The target is an arginyl tRNA synthetase N-terminal domain-containing protein from Candidatus Saccharibacteria: MEQIISQVVKQLFDQDISVQLTRPDPKFGDFATNVALQLAKPLGKNPREIAETIAEKLRKQEEFSEVSVAGPGFINVKLSDQAVLNFLKERANDKARRSNSCN

The starting binder is a nanobody, numbered sequentially along its chain: DVQLQESGGGSVQAGGSLTLSCTASGLDVRYYYMGWYRQAPGKERELIATIDSSLFEVYKDSVQGRFIITRDNTGDNTKSTVTLQMNRLKPEDTAVYYCNTFRTRSQEETWGQGTRVTVSS

Here is the predicted structure of the unmutated complex.
């Protein structure tokens, strides 16, 4: 998820930034980020405006079913059902099962 | 419940300074952004400055270097006072300034009643 958002930021603003996700209350989505606030100084722009621009681009991604902007420029995202299924498939296929002693 | 008490504001000549203050109570200060928005006549409310619990400051570009936001949390983390020092004021800074809190997890906002600032040319 961080990579998708980081790629959108790179496409929009040509900035390499580490995107950190947090978990908001579930009614707001699956993840939230303050990346737009981090971008305010280097871009010299209003963080809320930056957040709306990022959110509009993210809404076009199939991975996100809902994208919203809150407060001073937090971006909330909700994963689409297809994105959740793809992540589950990737985990099942990429699972390196390590034998642990069962307690 | 978050409760806000605002003070400051008033009228000054261009080039002057004013200080706004806002004390928030009924909160755990570690989880809140606090700051100011303003609304000029006929315009939308806009973010001016905000500061988080770790004192990370974010400003609107046009006030960068003129406005200084500071935050003083009480020792028991139950109250926070933010101060906006507004320097080199311009007529375009004329607006009603609203104190705001934003709780990052619940994304709840609380708004002050507004403080009028008028800058005469």

The site spans helices, strands and loops of the target. The binder's Phe102, in CDR3, lies against target Ala70, Gly71, Pro72 and Phe74, while Tyr33, in CDR1, hydrogen-bonds to target Asn34 and rests on Leu37, Pro72 and Phe74. CDR2 and the framework meet the helical part around target Leu37, Gln38 and Pro47, and other CDR3 residues reach target Asp25, Phe28 and Asn76.

All structures and binding changes here are computed predictions, not laboratory observations. Each mutant is built on, and compared with, the best design so far, called the working design.

The first mutant changes binder Phe102 to Met, and the result is a large predicted loss. The original ring covers target Ala70, Gly71, Pro72 and Phe74, whereas the mutant has no reliable docked position. Methionine is also hydrophobic, so this patch probably needs the breadth and rigidity of a ring as well.

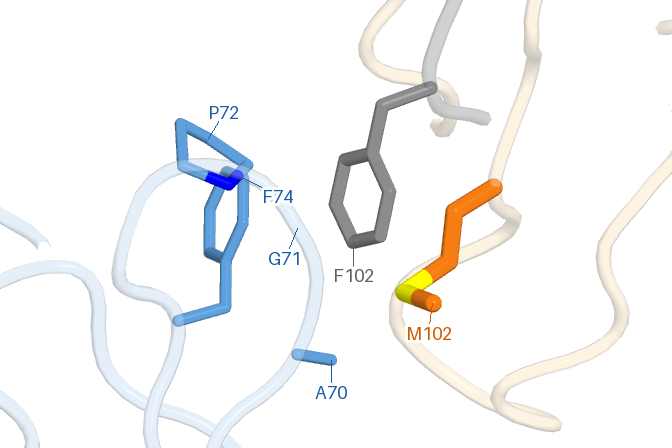
Binder Phe102 to Met beside target Ala70, Gly71, Pro72 and Phe74, with the old side chain gray, the new one orange and target residues blue. The close-ups each come from a single predicted structure, whose polar contacts are dashed; the description keeps to bonds found in a majority of the models.

With binder Tyr33 to Lys and Ser106 to Pro, the modelled interaction gets much weaker. Tyr33 supplies both a hydrogen bond to target Asn34 and nonpolar packing, while Ser106 only grazes target Asp25 and Phe28. The mutant cannot be placed with confidence. Lysine may bring charge to a nonpolar surface and proline may distort CDR3, but their effects cannot be separated.

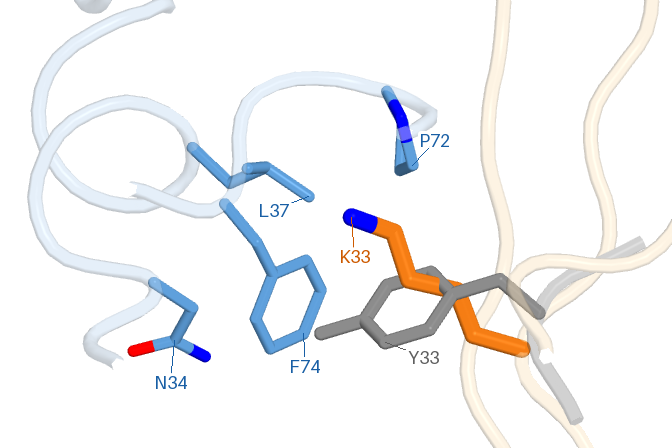
Binder Tyr33 to Lys, laid onto the earlier design's pose, with target Asn34, Leu37, Pro72 and Phe74.

Binder Tyr33 to Asp, paired with Phe56 to Tyr, is predicted to bind far more weakly. Again no dependable pose emerges. Aspartate is short, charged and unlikely to replace a ring against target Leu37, Pro72 and Phe74, though the hydroxyl added at position 56, which lay against target Gln38, could also contribute. Both charges have now been tried at position 33, neither alone.

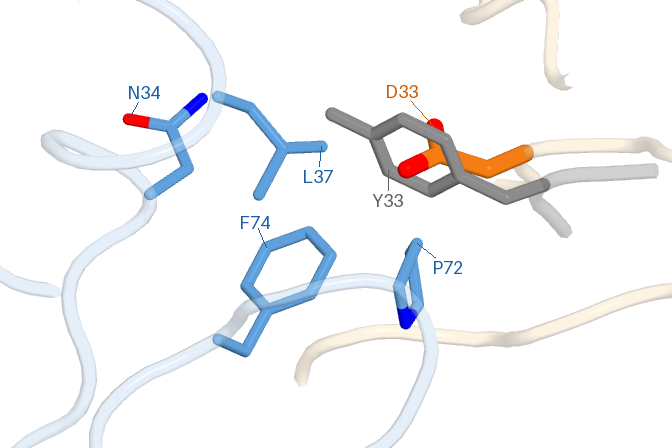
Binder Tyr33 to Asp with target Asn34, Leu37, Pro72 and Phe74.

Changing binder Leu55 to Asp and Thr104 to Ile gives a predicted gain. Position 55 has no lasting contact with the target before or after, and position 104 stays against target Phe74. Isoleucine keeps threonine's branched shape without the hydroxyl, which plausibly suits an aromatic neighbour, although neither substitution is tested separately. The gain comes even though binder Tyr33 leaves target Pro72 and binder Tyr37 loses a hydrogen bond to the backbone of target Gly71. This mutant becomes the working design.

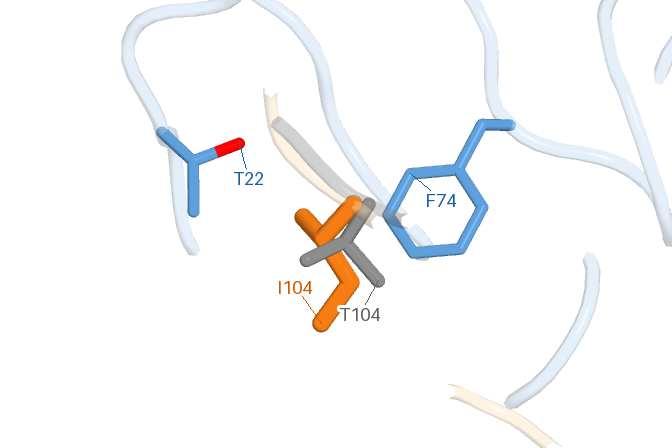
Binder Thr104 to Ile with target Thr22 and Phe74.

Predicted affinity is much lower when binder Val58 to Leu is combined with Arg105 to His. Val58 sits against target Leu37 and Pro47, and Arg105 makes a backbone-to-backbone hydrogen bond with target Asp25. Histidine could in principle keep that bond, but the mutant's placement is too uncertain to show whether it does.

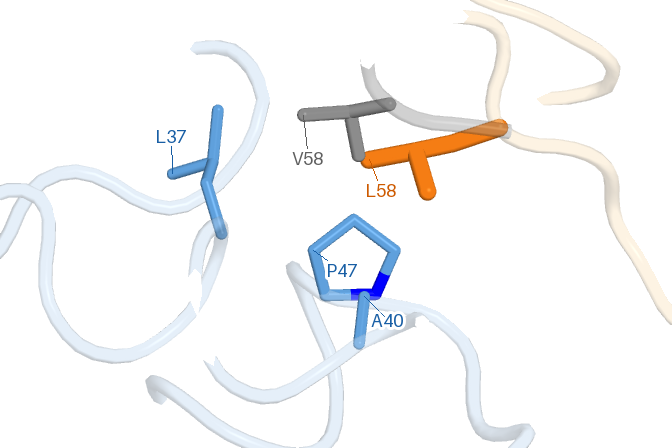
Binder Val58 to Leu with target Leu37, Ala40 and Pro47.

Binder Val58 to Leu appears again, now with Glu109 to Thr, and is predicted to bind far worse. No convincing complex forms in the model. Because Glu109 merely brushes target Gly71, suspicion falls on the shared leucine, which may be too long for the space beside target Leu37 and Pro47.

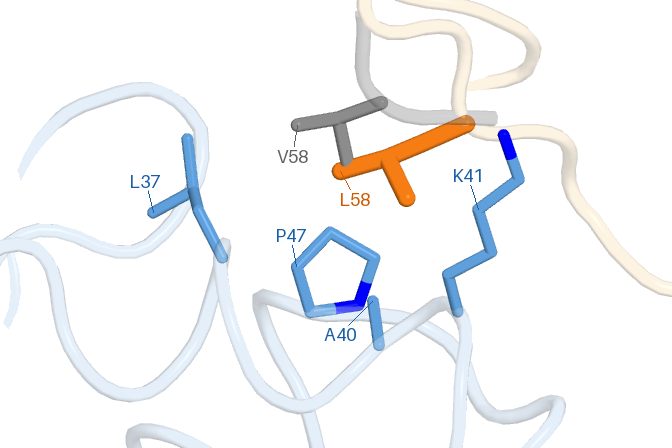
Binder Val58 to Leu with target Leu37, Ala40, Lys41 and Pro47.

A mutant carrying binder Val58 to Ile and Ser106 to Val shows a large predicted loss. Its pose is unresolved too. Isoleucine adds just one carbon to the valine beside target Leu37 and Pro47, so the fit there may be close. Alternatively, a branched residue at position 106, which had only fleeting contact with the target, may alter the shape of CDR3.

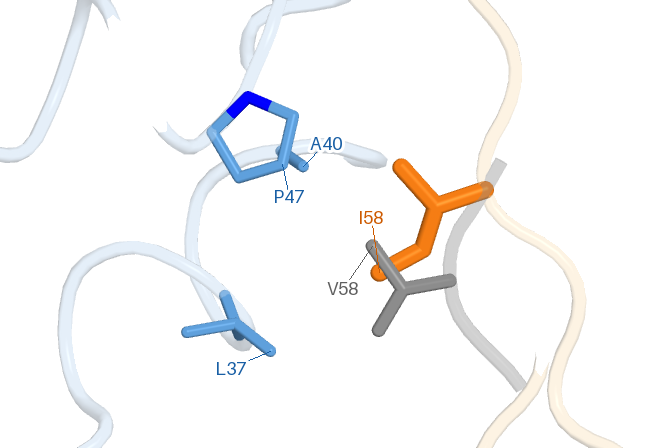
Binder Val58 to Ile with target Leu37, Ala40 and Pro47.

Binder Phe56 to Trp with Gln107 to Met makes the modelled interaction far weaker. In the working design, Phe56 touches target Leu37 and Gln38, while Gln107 rests on target Phe28 and hydrogen-bonds to Asn76. The mutant has no trustworthy pose. Tryptophan needs more room, and methionine lacks glutamine's hydrogen-bonding amide, so either could be responsible.

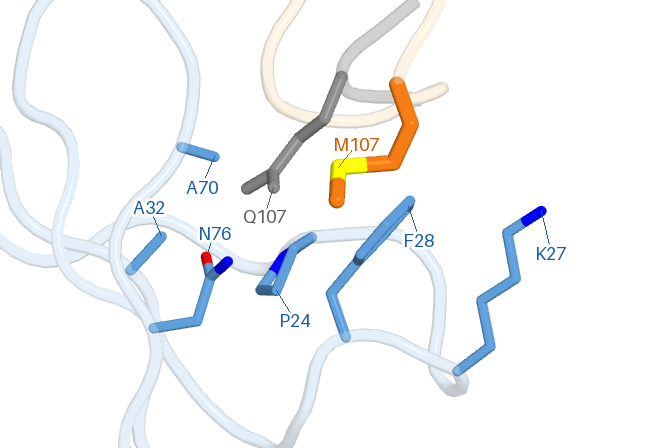
Binder Gln107 to Met, laid onto the earlier design's pose, with nearby target residues including Phe28 and Asn76.

Combining binder Val58 to Leu with Phe102 to Trp lowers predicted affinity. Here the contacts can be read: Leu58 keeps target Leu37 and Pro47 and adds Ala40, and Trp102 covers the same residues as phenylalanine. However, binder Phe56 comes away from target Leu37 and Gln38, and binder Ile104 from target Phe74. Leucine can evidently be accommodated at position 58, but the two bulkier side chains may hold their neighbours off the surface.

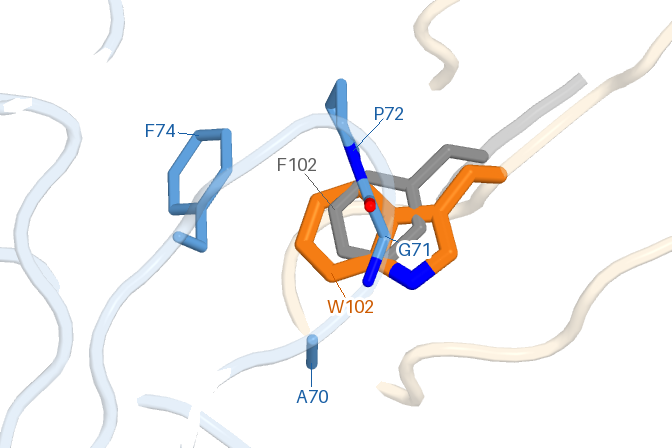
Binder Phe102 to Trp with target Ala70, Gly71, Pro72 and Phe74.

On its own, binder Phe56 to Leu is predicted to bind much more weakly. The ring against target Leu37 and Gln38 is gone, and the model no longer settles on a pose. A smaller, branched hydrophobic group apparently cannot stand in for a flat face on this helix.

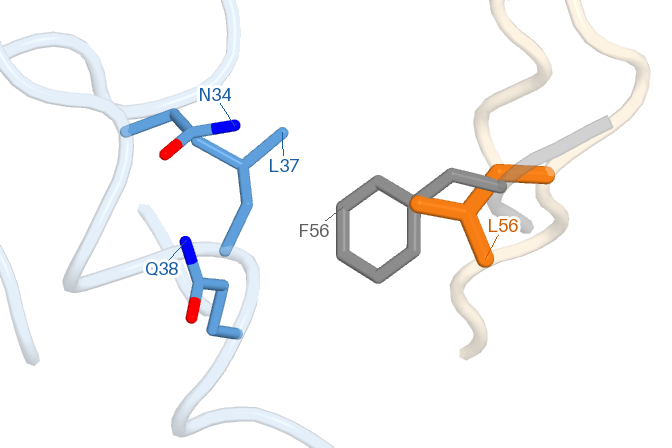
Binder Phe56 to Leu with target Asn34, Leu37 and Gln38.

The mutant with binder Glu57 to Ile and Arg103 to Asn is predicted to bind more tightly. Neither position holds a steady contact with the target in either form. Elsewhere, binder Tyr31 now meets target Thr22 and binder Glu109 settles against target Gly71. An indirect shift in the loops is possible, but the contacts do not show which substitution matters. Both are carried into the working design.

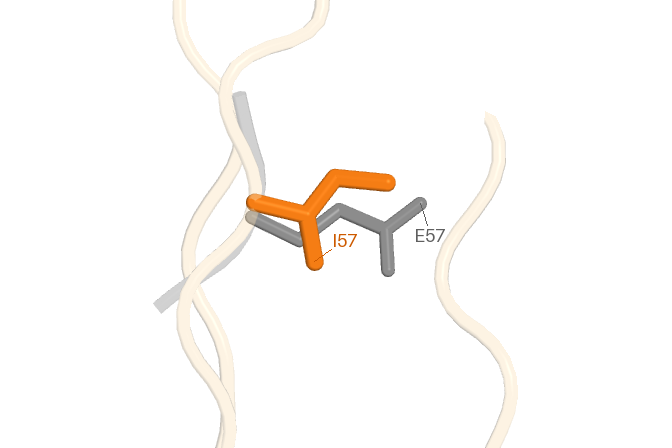
Binder Glu57 to Ile, with no target residue close enough to be drawn.

Binder Arg105 to Tyr, made alone, raises predicted affinity. The backbone hydrogen bond to target Asp25 remains, and the new ring lies against target Pro24 and Asp25. Aromatic rings often stack well on proline, which may explain why tyrosine is preferred even to a positive charge near an aspartate. Binder Tyr31 and Ile104 lose touch with target Thr22, and binder Glu109 with target Gly71, so those contacts seem dispensable. Tyr105 joins the working design.

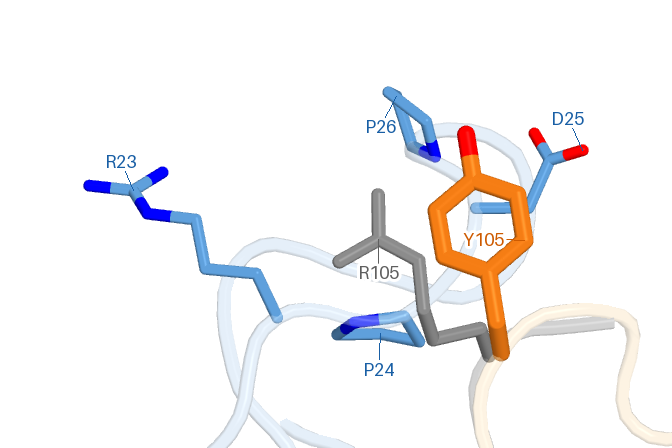
Binder Arg105 to Tyr with target Arg23, Pro24, Asp25 and Pro26.

Binder Tyr31 to Arg together with Asp55 to Arg is predicted to bind better. Neither position makes a persistent contact before or after, so the contacts do not explain the result. The binder becomes more positively charged, but a longer-range electrostatic benefit is only a conjecture. The working design takes both arginines.

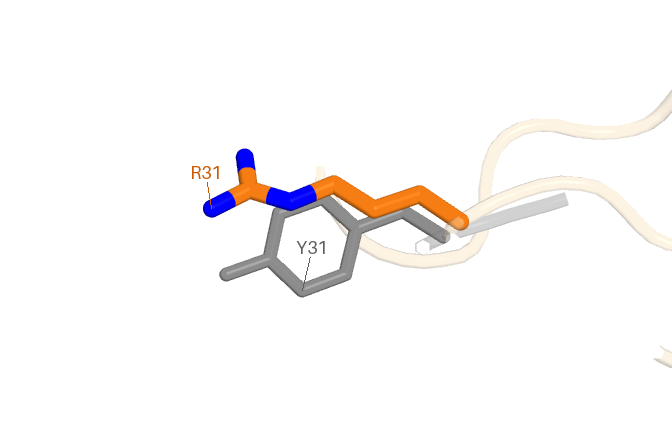
Binder Tyr31 to Arg, with no target residue near enough to be drawn.

For binder Phe102 to Ser with Gln107 to Trp, the predicted loss is large. No secure pose is found. Serine is too small to cover target Ala70, Gly71, Pro72 and Phe74, while tryptophan replaces the amide that bonded to target Asn76 with a bulky ring. The earlier methionine result suggests that removing Phe102 could be enough, without clearing Trp107.

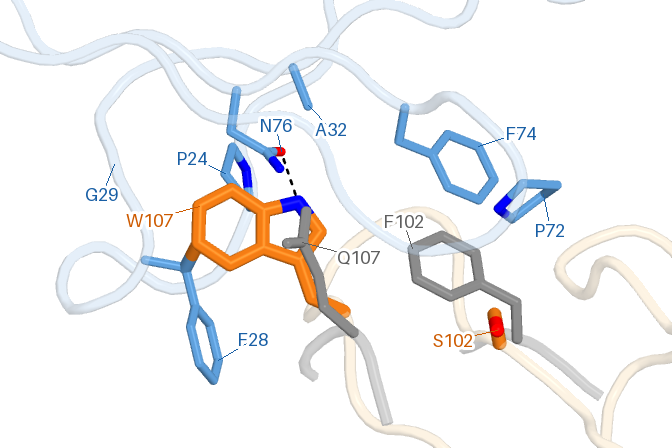
Binder Gln107 to Trp and Phe102 to Ser with nearby target residues including Phe28, Pro72, Phe74 and Asn76.

The single substitution of binder Tyr105 to Leu weakens the modelled interaction. Leucine keeps the backbone hydrogen bond to target Asp25 but loses the side-chain packing on Pro24 and Asp25. Hydrophobicity alone therefore seems insufficient on this target loop.

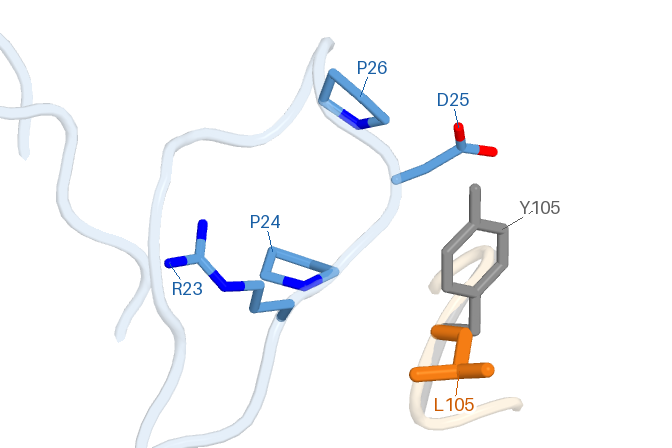
Binder Tyr105 to Leu with target Arg23, Pro24, Asp25 and Pro26.

Reverting binder Tyr105 to Arg is predicted to bind worse. As with leucine, only the backbone bond to target Asp25 survives. This agrees with the forward substitution and supports the inference that the advantage lies in tyrosine's packing.

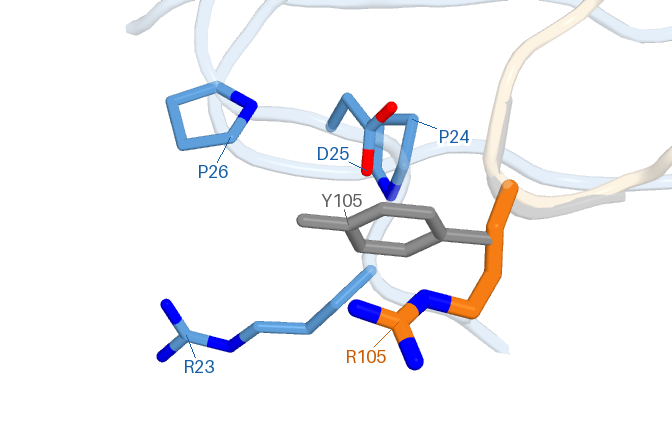
Binder Tyr105 to Arg with target Arg23, Pro24, Asp25 and Pro26.

With binder Phe102 to Tyr and Tyr105 to Asn, predicted affinity is far lower. Tyr102 retains target Gly71, Pro72 and Phe74 but loses Ala70, perhaps because the hydroxyl shifts the ring. Asn105 keeps the backbone bond to target Asp25 and adds a hydrogen bond to the backbone of target Arg23, yet gives up tyrosine's packing. The new bond does not rescue the pair, and each substitution's share of the loss is unknown.

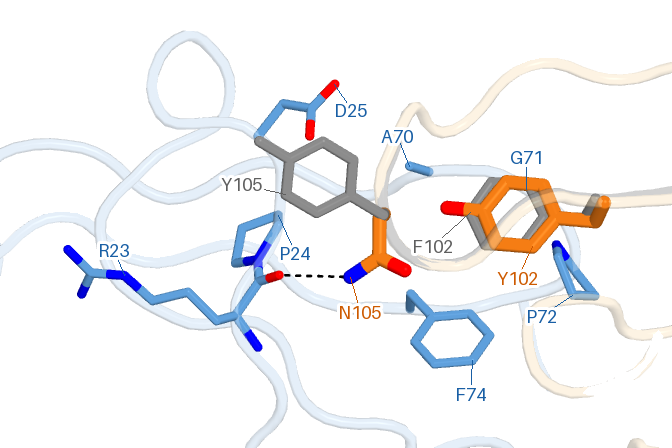
Binder Phe102 to Tyr and Tyr105 to Asn with target Arg23, Pro24, Asp25, Ala70, Gly71, Pro72 and Phe74.

The best design overall carries Arg31, Arg55, Ile57, Asn103, Ile104 and Tyr105. It has a confidently modelled interface and is predicted to bind far better than the starting nanobody.

Its sequence is: DVQLQESGGGSVQAGGSLTLSCTASGLDVRRYYMGWYRQAPGKERELIATIDSSRFIVYKDSVQGRFIITRDNTGDNTKSTVTLQMNRLKPEDTAVYYCNTFNIYSQEETWGQGTRVTVSS

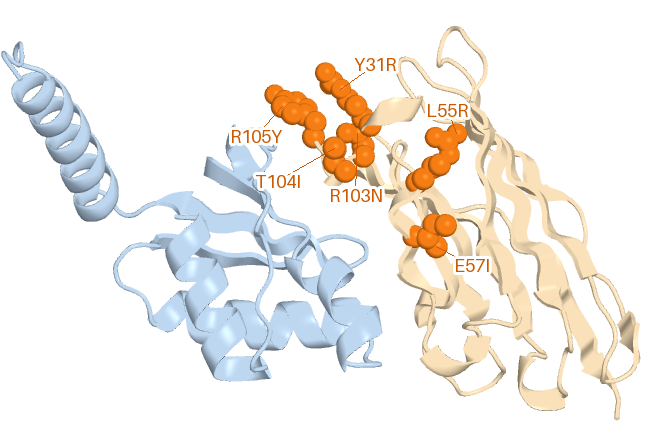
The final complex, with the target pale blue, the binder pale orange and side chains that differ from the start as orange spheres.

Against this target, the predictions favor well-fitted aromatic rings at several binder positions: phenylalanine at 102 over target Ala70, Gly71, Pro72 and Phe74, phenylalanine at 56 against target Leu37 and Gln38, and tyrosine at 105 on target Pro24 and Asp25, with its backbone bonded to Asp25. Each is supported by a single substitution. On evidence from pairs, they also favor Tyr33 for target Asn34, Leu37 and Phe74, a compact Val58 beside target Leu37, a nonpolar Ile104 on target Phe74, and the amide-bearing Gln107 for target Phe28 and Asn76. Framework Leu47 and Asp61 touch target Pro47 and Gly44 but remain untested.

The predictions disfavor non-aromatic replacements at binder positions 56, 102 and 105. Less certainly, they argue against charge at 33, extra bulk at 56, 58 and 102, and loss of the amide at 107. Positions 31, 55, 57 and 103, which lack steady contacts in the final design, appear to offer more freedom to vary.